# Side-chain preferences of a minibinder against a CheW-like domain

The target was a CheW-like domain-containing protein from Sphingomonas, possibly represented here by a single domain.

Target sequence: MNGTLNLVAHLGGCGLLIEATRVDSVVDVDTLVPVPGVSPAVLGLAAMRSRVATVIDARRLLGLPAAAAATATGRAVVTAVDGHLYAIAVDTLEDVARFEIEPVPPGMSAVSQVVCGVAEGEGETLLALDIDRLIAAVDGHVNVKLTPADPCRGGQNNG

Starting minibinder, 64 residues: SKKNYNMKNIKLMVEYLNRLFAKLREKSKGDDEDEEEIAKKILKIFEKMLNMTPEEIEKLVEEV

Folding the sequences together gives this model.
């Protein structure tokens, strides 16, 4: 069986792939304390089991609209980068499966700074997140321009 | 007053809070009920830390 093992998630109607080796855990974020003024992508801090993580909203980094509700609680994928935990907020989580990741097409260069590839999944293009680039963009290392064009909107989804 | 933290400040606060989390868990002897209570306490401490300036946070976390 070819391909890499990825956790499938959806955020703002956009299908995402997170390499399984980068997933520390999946959690429900029950309580979050917001942090003022640090970055649009940082929702705040959450305490889970025995660790504190920075909760990340990747919507703006992916060119997606902000969440309609002001809730920052729900499902998240926890990953560790440089010894720090981040909880990447997602709308839904699906199965772990193998995908053949292809390079980002030229027409999708706006999101390529946090996306390392694409895959096809049942009539939608799934974006393979580059976890290290995503966190670097949160740290202000990479500033992805927000665009109204959503690379995952080619297929309609009930999400 | 309103404070603007950067990611360096956030990482320092998380580091400090995780040390406190570990200490409080050690004293509680690992009861699951205590874990939820400790997490609430940790977030309350974080809320109080947000009243500090970035410089005050850096000093607090750099204690050895």
């Amino acid at each position: 069986m070819n391909g890499t093992l990825n956790l499938v998630a959806h955020l703002g109607g956009c299908g995402l792939l997170i390499e399984a080796t980068r997933v520390d855990s999946v959690v429900d974020v029950d309580t979050l304390v917001p942090v003022p003024g640090v970055s649009p992508a940082v929702l705040g801090l959450a305490a889970m089991r025995s660790r504190v993580a920075t909760v990340i909203d990747a919507r703006r980094l992916l060119g997606l609209p902000a969440a309609a509700a002001a809730t920052a609680t729900g499902r998240a994928v926890v990953t560790a980068v440089d010894g720090h935990l981040y909880a990447i907020a997602v709308d839904t989580l699906e199965d772990v499966a193998r995908f053949e990741i292809e390079p980002v097409p030229p027409g999708m260069s706006a999101v390529s700074q946090v996306v390392c590839g694409v895959a096809e999944g049942e009539g939608e293009t799934l974006l393979a997140l580059d976890i290290d680039r995503l966190i670097a963009a949160v740290d202000g290392h990479v500033n992805v321009k927000l665009t109204p064009a959503d690379p995952c909107r080619g297929g309609q989804n009930n999400g | 007053s309103k404070k603007n933290y950067n990611m360096k400040n956030i990482k320092l606060m998380v580091e400090y809070l995780n040390r406190l989390f570990a200490k409080l868990r050690e004293k509680s002897k690992g009861d699951d009920e205590d874990e939820e209570e400790i997490a609430k306490k940790i977030l309350k401490i974080f809320e109080k830390m947000l009243n500090m300036t970035p410089e005050e946070i850096e000093k607090l976390v750099e204690e050895v």

The site on the target comprised a loop around V33 to V38, strand segments L45 to A47 and R51 to T54 with R49 and S50 between them, and H84 and Y86 beside the helix bearing D139. The binder addressed it with two helices. Nothing was assayed: all structures and effects on binding were model predictions. Each mutant was made from, and compared with, the current lead, initially the starting design.

## The central strands and adjoining loops

The first mutant combined I42->V and L43->Q in helix 2, and the predicted effect was negative. Position 42 remained marginal to the interface. Glutamine 43 hydrogen-bonded to target T31 and retained V33, but gave up leucine's packing against A46 and A47, probably a poor exchange on so nonpolar a surface.

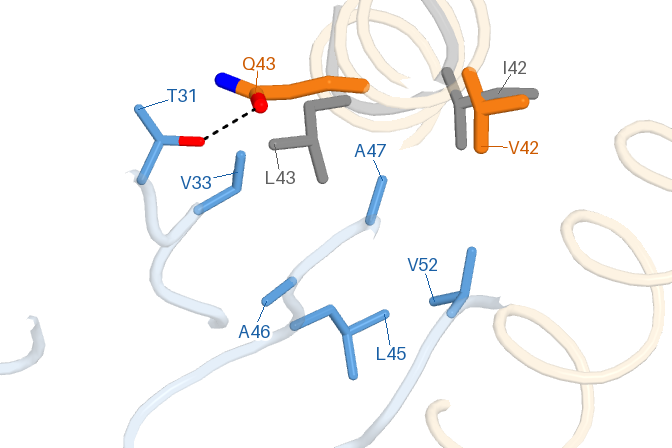
L43->Q and I42->V near target T31, V33, A46, A47 and V52, with old side chains gray, new ones orange and target residues blue. The close-ups each come from a single predicted structure, whose polar contacts are dashed; a bond that most other predictions lack is treated as absent in the text.

V14->A with A39->L had an essentially neutral predicted effect. In helix 1, alanine 14 only grazed target L45 and V52, where valine had packed, while leucine 39 in helix 2 settled against A47. Other contacts shifted both ways, so gains and losses may have cancelled.

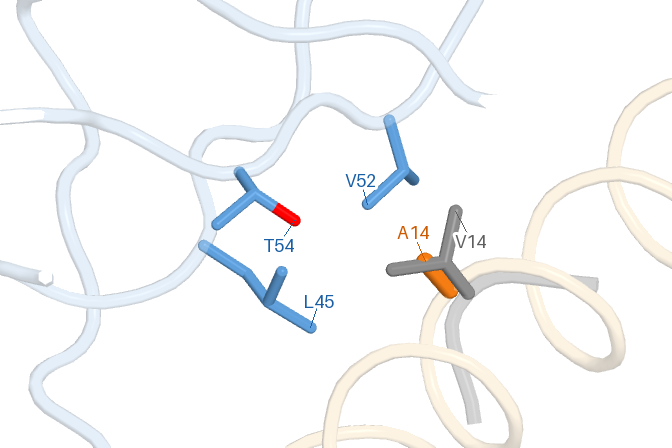
V14->A beside target L45, V52 and T54.

For A39->G with L43->M, the predicted effect was positive, and this mutant became the current lead. Glycine, like alanine, scarcely reached target A47. Methionine kept V33, A46 and A47 and traded T31 for L45. Its flexible, nonpolar chain plausibly fitted this patch better, although the two edits were not separated.

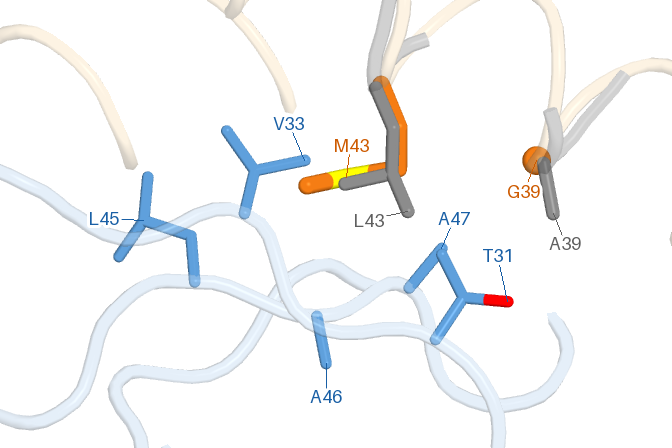
L43->M and A39->G near target T31, V33, L45, A46 and A47.

Pairing F21->I with M43->F gave a strongly negative predicted effect. Isoleucine 21 in helix 1 kept target R51 but lost R49 and S50, while phenylalanine 43 retained only V33. The rigid ring may have been unable to follow the surface as methionine had, and the shorter side chain at 21 may have added to the cost.

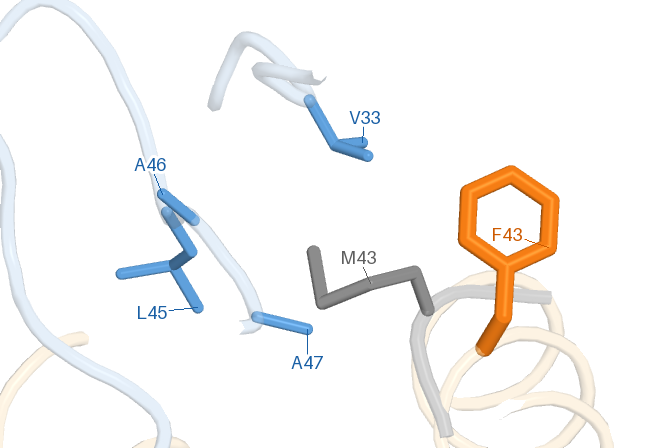
M43->F against target V33, L45, A46 and A47.

## The flanks of the site

S1->N and E35->I together were predicted to make little difference. The binder's first residue had no persistent target contact in either form. Isoleucine 35 in helix 2 packed against target R49 and S50, which glutamate had only brushed, but brought no evident benefit at this polar edge.

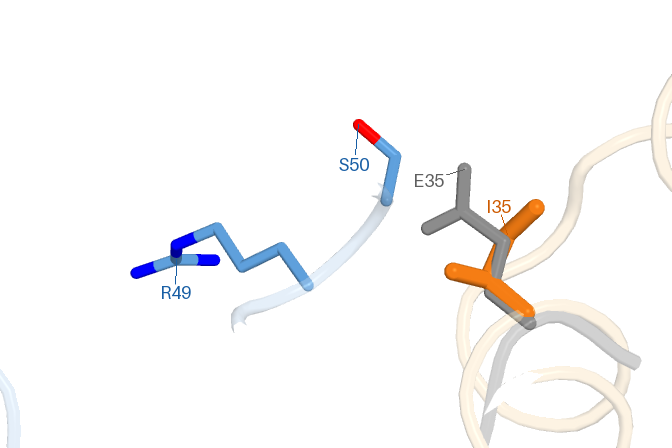
E35->I beside target R49 and S50.

The predicted effect of E15->H with F46->V was negative. Histidine 15 in helix 1 lost glutamate's hydrogen bond and packing with target H84. Valine 46 in helix 2 still met V33 and L45 but, lacking the reach of the aromatic ring, no longer touched V35. Either loss could have been responsible.

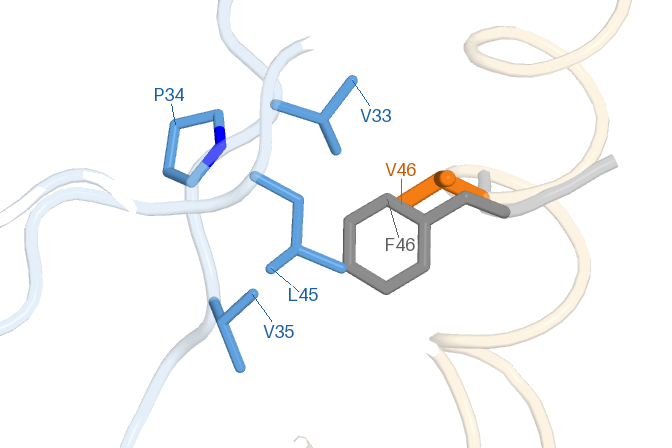
F46->V near target V33, P34, V35 and L45.

With Y5->H and R25->L, the predicted effect was negligible. Tyrosine, in the binder's N-terminal loop, had packed on target V35 and P36 and made backbone hydrogen bonds to P36 and V38; histidine merely skimmed V38. Leucine 25 preserved arginine's contact with S50. The loop contacts may have been dispensable, or offset by new packing of binder N18 on R51 and binder E35 on R49.

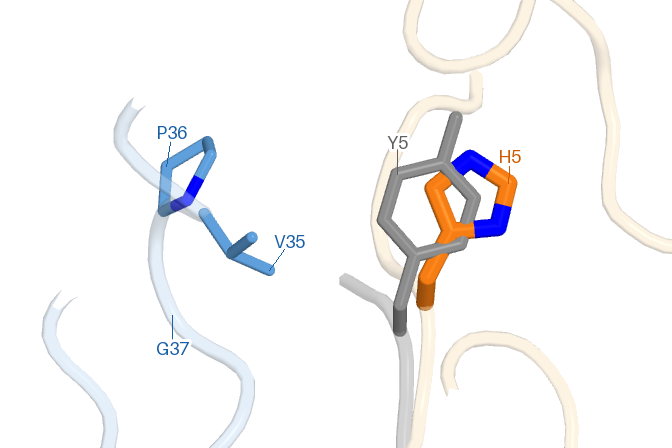
Y5->H beside target V35, P36 and G37.

## Helix 1 and its neighbours

K11->Q with L17->K had a strongly negative predicted effect, and the mutant could not be placed reliably on the target. In the lead, K11 had packed on target H84 and formed a salt bridge with D139, while L17 lay against V52. The edits removed one charge and introduced another at a nonpolar position, where it may have been costly to bury.

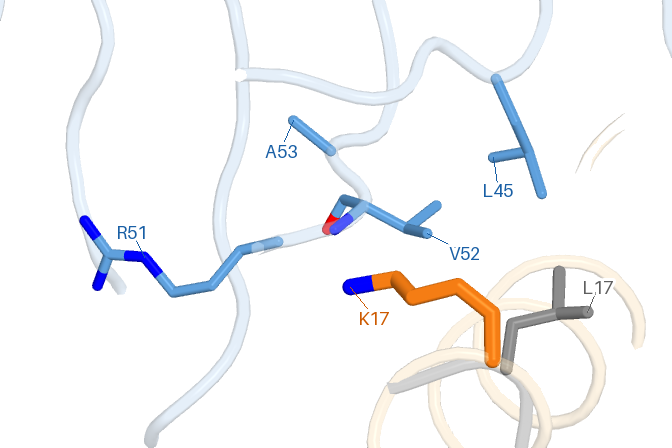
L17->K, overlaid on the lead's pose, near target L45, R51, V52 and A53.

S1->Y combined with M7->F was negative in its predicted effect. Position 1 again made no lasting contact. Phenylalanine 7 kept methionine's packing on target V138 and D139 and added Y86 and I135. The contacts did not explain the decline, a reminder that touching more of the target need not help.

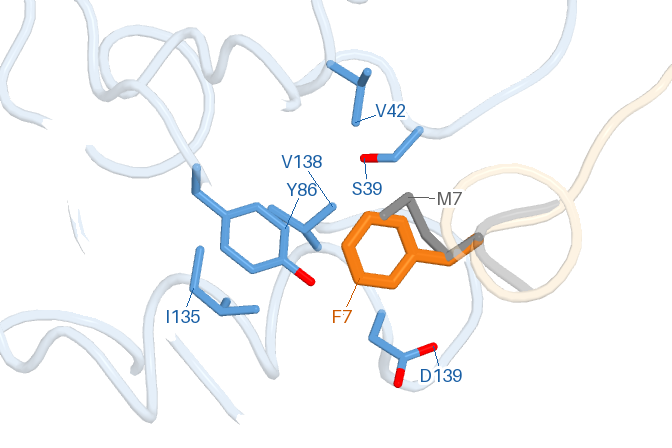
M7->F among target V42, Y86, I135, V138 and D139.

A large negative effect was predicted for N18->K with M43->E, and the model found no dependable binding arrangement. N18 had hydrogen-bonded to the backbone of target V52, and M43 had covered V33 and L45 to A47. Lysine lacks asparagine's compact amide, and a carboxylate is ill suited to a nonpolar patch, so both edits were plausible causes.

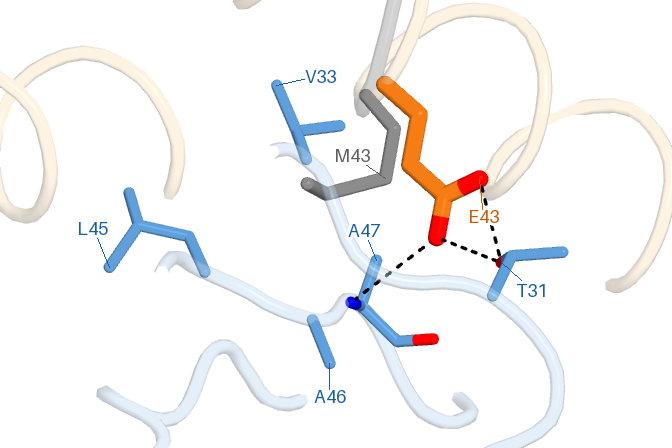
M43->E near target V33, L45, A46 and A47.

The predicted effect of K11->E with E35->A was roughly neutral. Glutamate 11 lost the salt bridge to target D139 but stayed against H84 and hydrogen-bonded to Y86, while alanine 35 remained peripheral. Tolerance of this charge reversal suggested that the salt bridge was replaceable, and that L17->K had been the likelier problem in the mutant containing K11->Q.

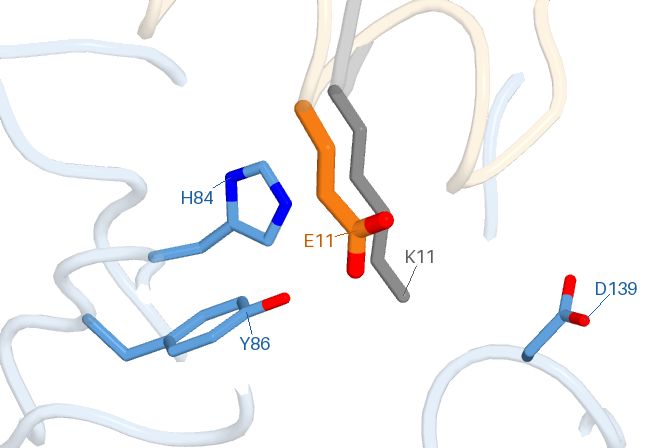
K11->E beside target H84, Y86 and D139.

R25->S with L50->E produced a strongly negative predicted effect. Serine 25 lost contact with target S50. In helix 2, glutamate 50 abandoned leucine's packing on P36 and only grazed V33 and P34. Both positions may have needed a substantial nonpolar surface, which at 25 either leucine or the stem of arginine could supply.

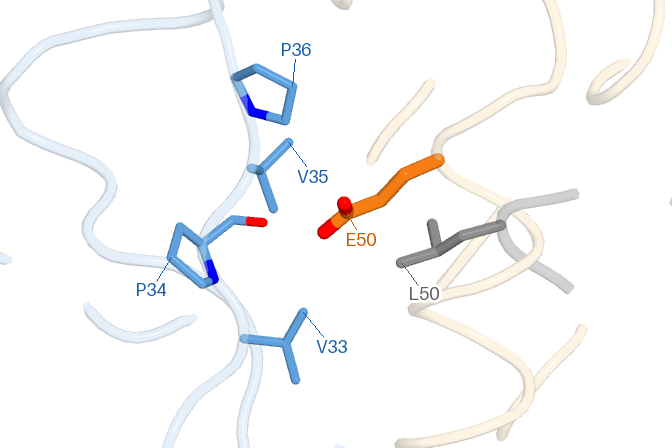
L50->E beside target V33, P34, V35 and P36.

K11->R and E15->D were predicted to have a positive effect, and both were carried forward into the current lead. Arginine kept the H84 packing and D139 salt bridge while adding a hydrogen bond to target Y86. The shorter aspartate retained the hydrogen bond to H84, which binder V14 now also contacted. The guanidinium group's ability to serve two partners offered a likely explanation, though neither edit was tested alone.

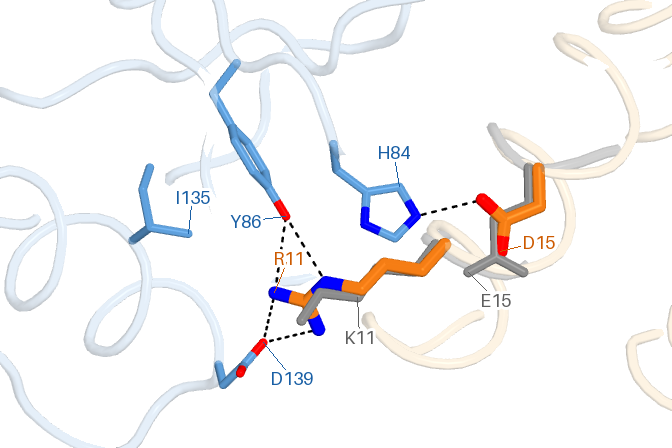
K11->R and E15->D near target H84, Y86, I135 and D139.

## The surface around target L45 and V52

For L17->N with G39->S, the predicted effect was strongly negative. Both positions touched the target only lightly before and after, 17 near V52 and 39 near A47, although binder E35 lost a salt bridge to R49. Direct contacts explained little. Because both polar replacements of L17 occurred in poor mutants, this leucine may have supported the binder's own core.

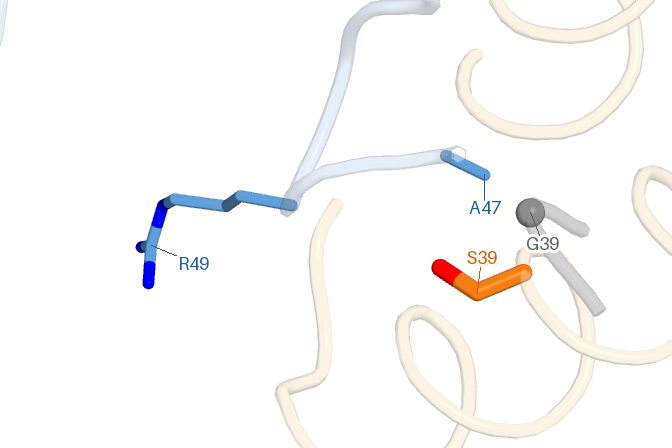
G39->S near target A47 and R49.

V14->M together with L50->Y had a negative predicted effect. Both larger side chains kept their contacts, with methionine adding target A53 and tyrosine adding V35, but the salt bridge from binder E35 to R49 was lost. The added bulk may have disturbed the seating of the helices.

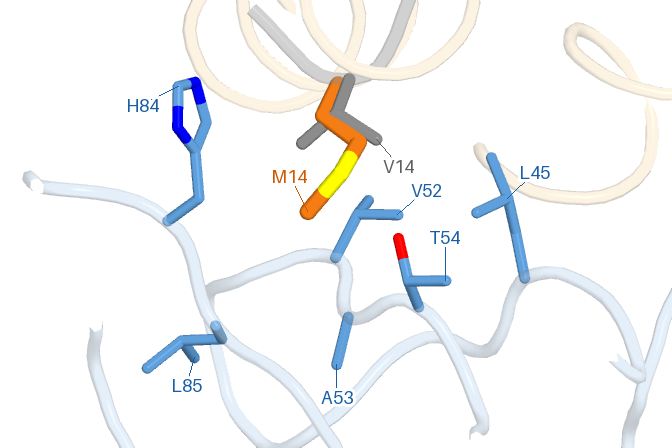
V14->M among target L45, V52, A53, T54 and H84.

N18->Q and F46->L, though conservative, gave a large negative predicted effect. Glutamine preserved the contact with target R51 and the hydrogen bond to the V52 backbone. Leucine 46, like valine before it, lost V35, and binder M43 slipped off L45. This suggested a role for the phenylalanine ring, although the longer amide at 18 could also have contributed.

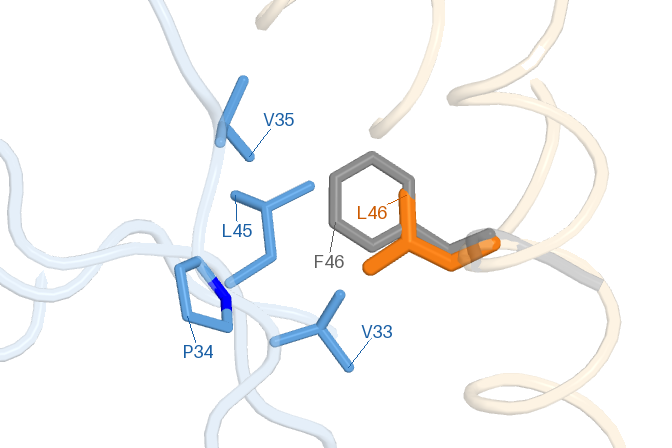
F46->L near target V33, P34, V35 and L45.

## What the target favoured

The best design carried K11->R, E15->D, A39->G and L43->M. It was predicted to be far better than the starting design, with a confidently modelled interface.

Final sequence: SKKNYNMKNIRLMVDYLNRLFAKLREKSKGDDEDEEEIGKKIMKIFEKMLNMTPEEIEKLVEEV

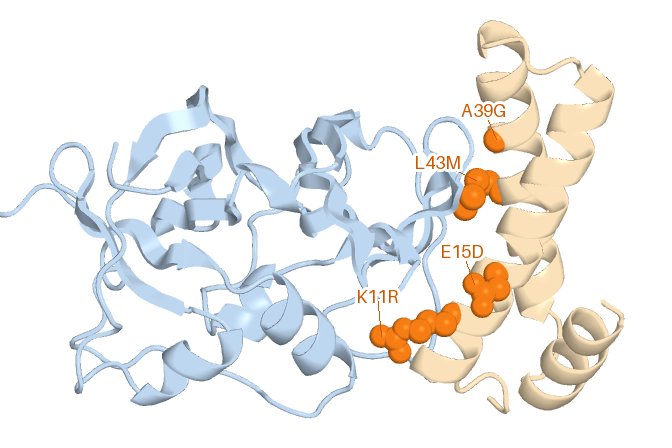
The final complex, with the target pale blue, the binder pale orange and side chains differing from the start shown as orange spheres.

Since edits came in pairs, the preferences of single positions remained inferences. The predictions favoured nonpolar coverage of target V33, V35, P36 and L45 to A47, supplied by a flexible methionine at binder position 43, phenylalanine at 46 and leucine at 50, with glycine nearby at 39. On helix 1, they favoured arginine at 11 to link target Y86 and D139, aspartate at 15 for H84, asparagine at 18 for the V52 backbone and phenylalanine at 21 against R49 to R51. Binder positions 5 and 35 appeared more tolerant.

The predictions argued against polar or charged side chains at binder positions 17, 43 and 50, smaller ones at 21 and 46, serine at 25, a ring at 43, and extra bulk at 7, 14, 18 and 50, even where that bulk reached more of the target.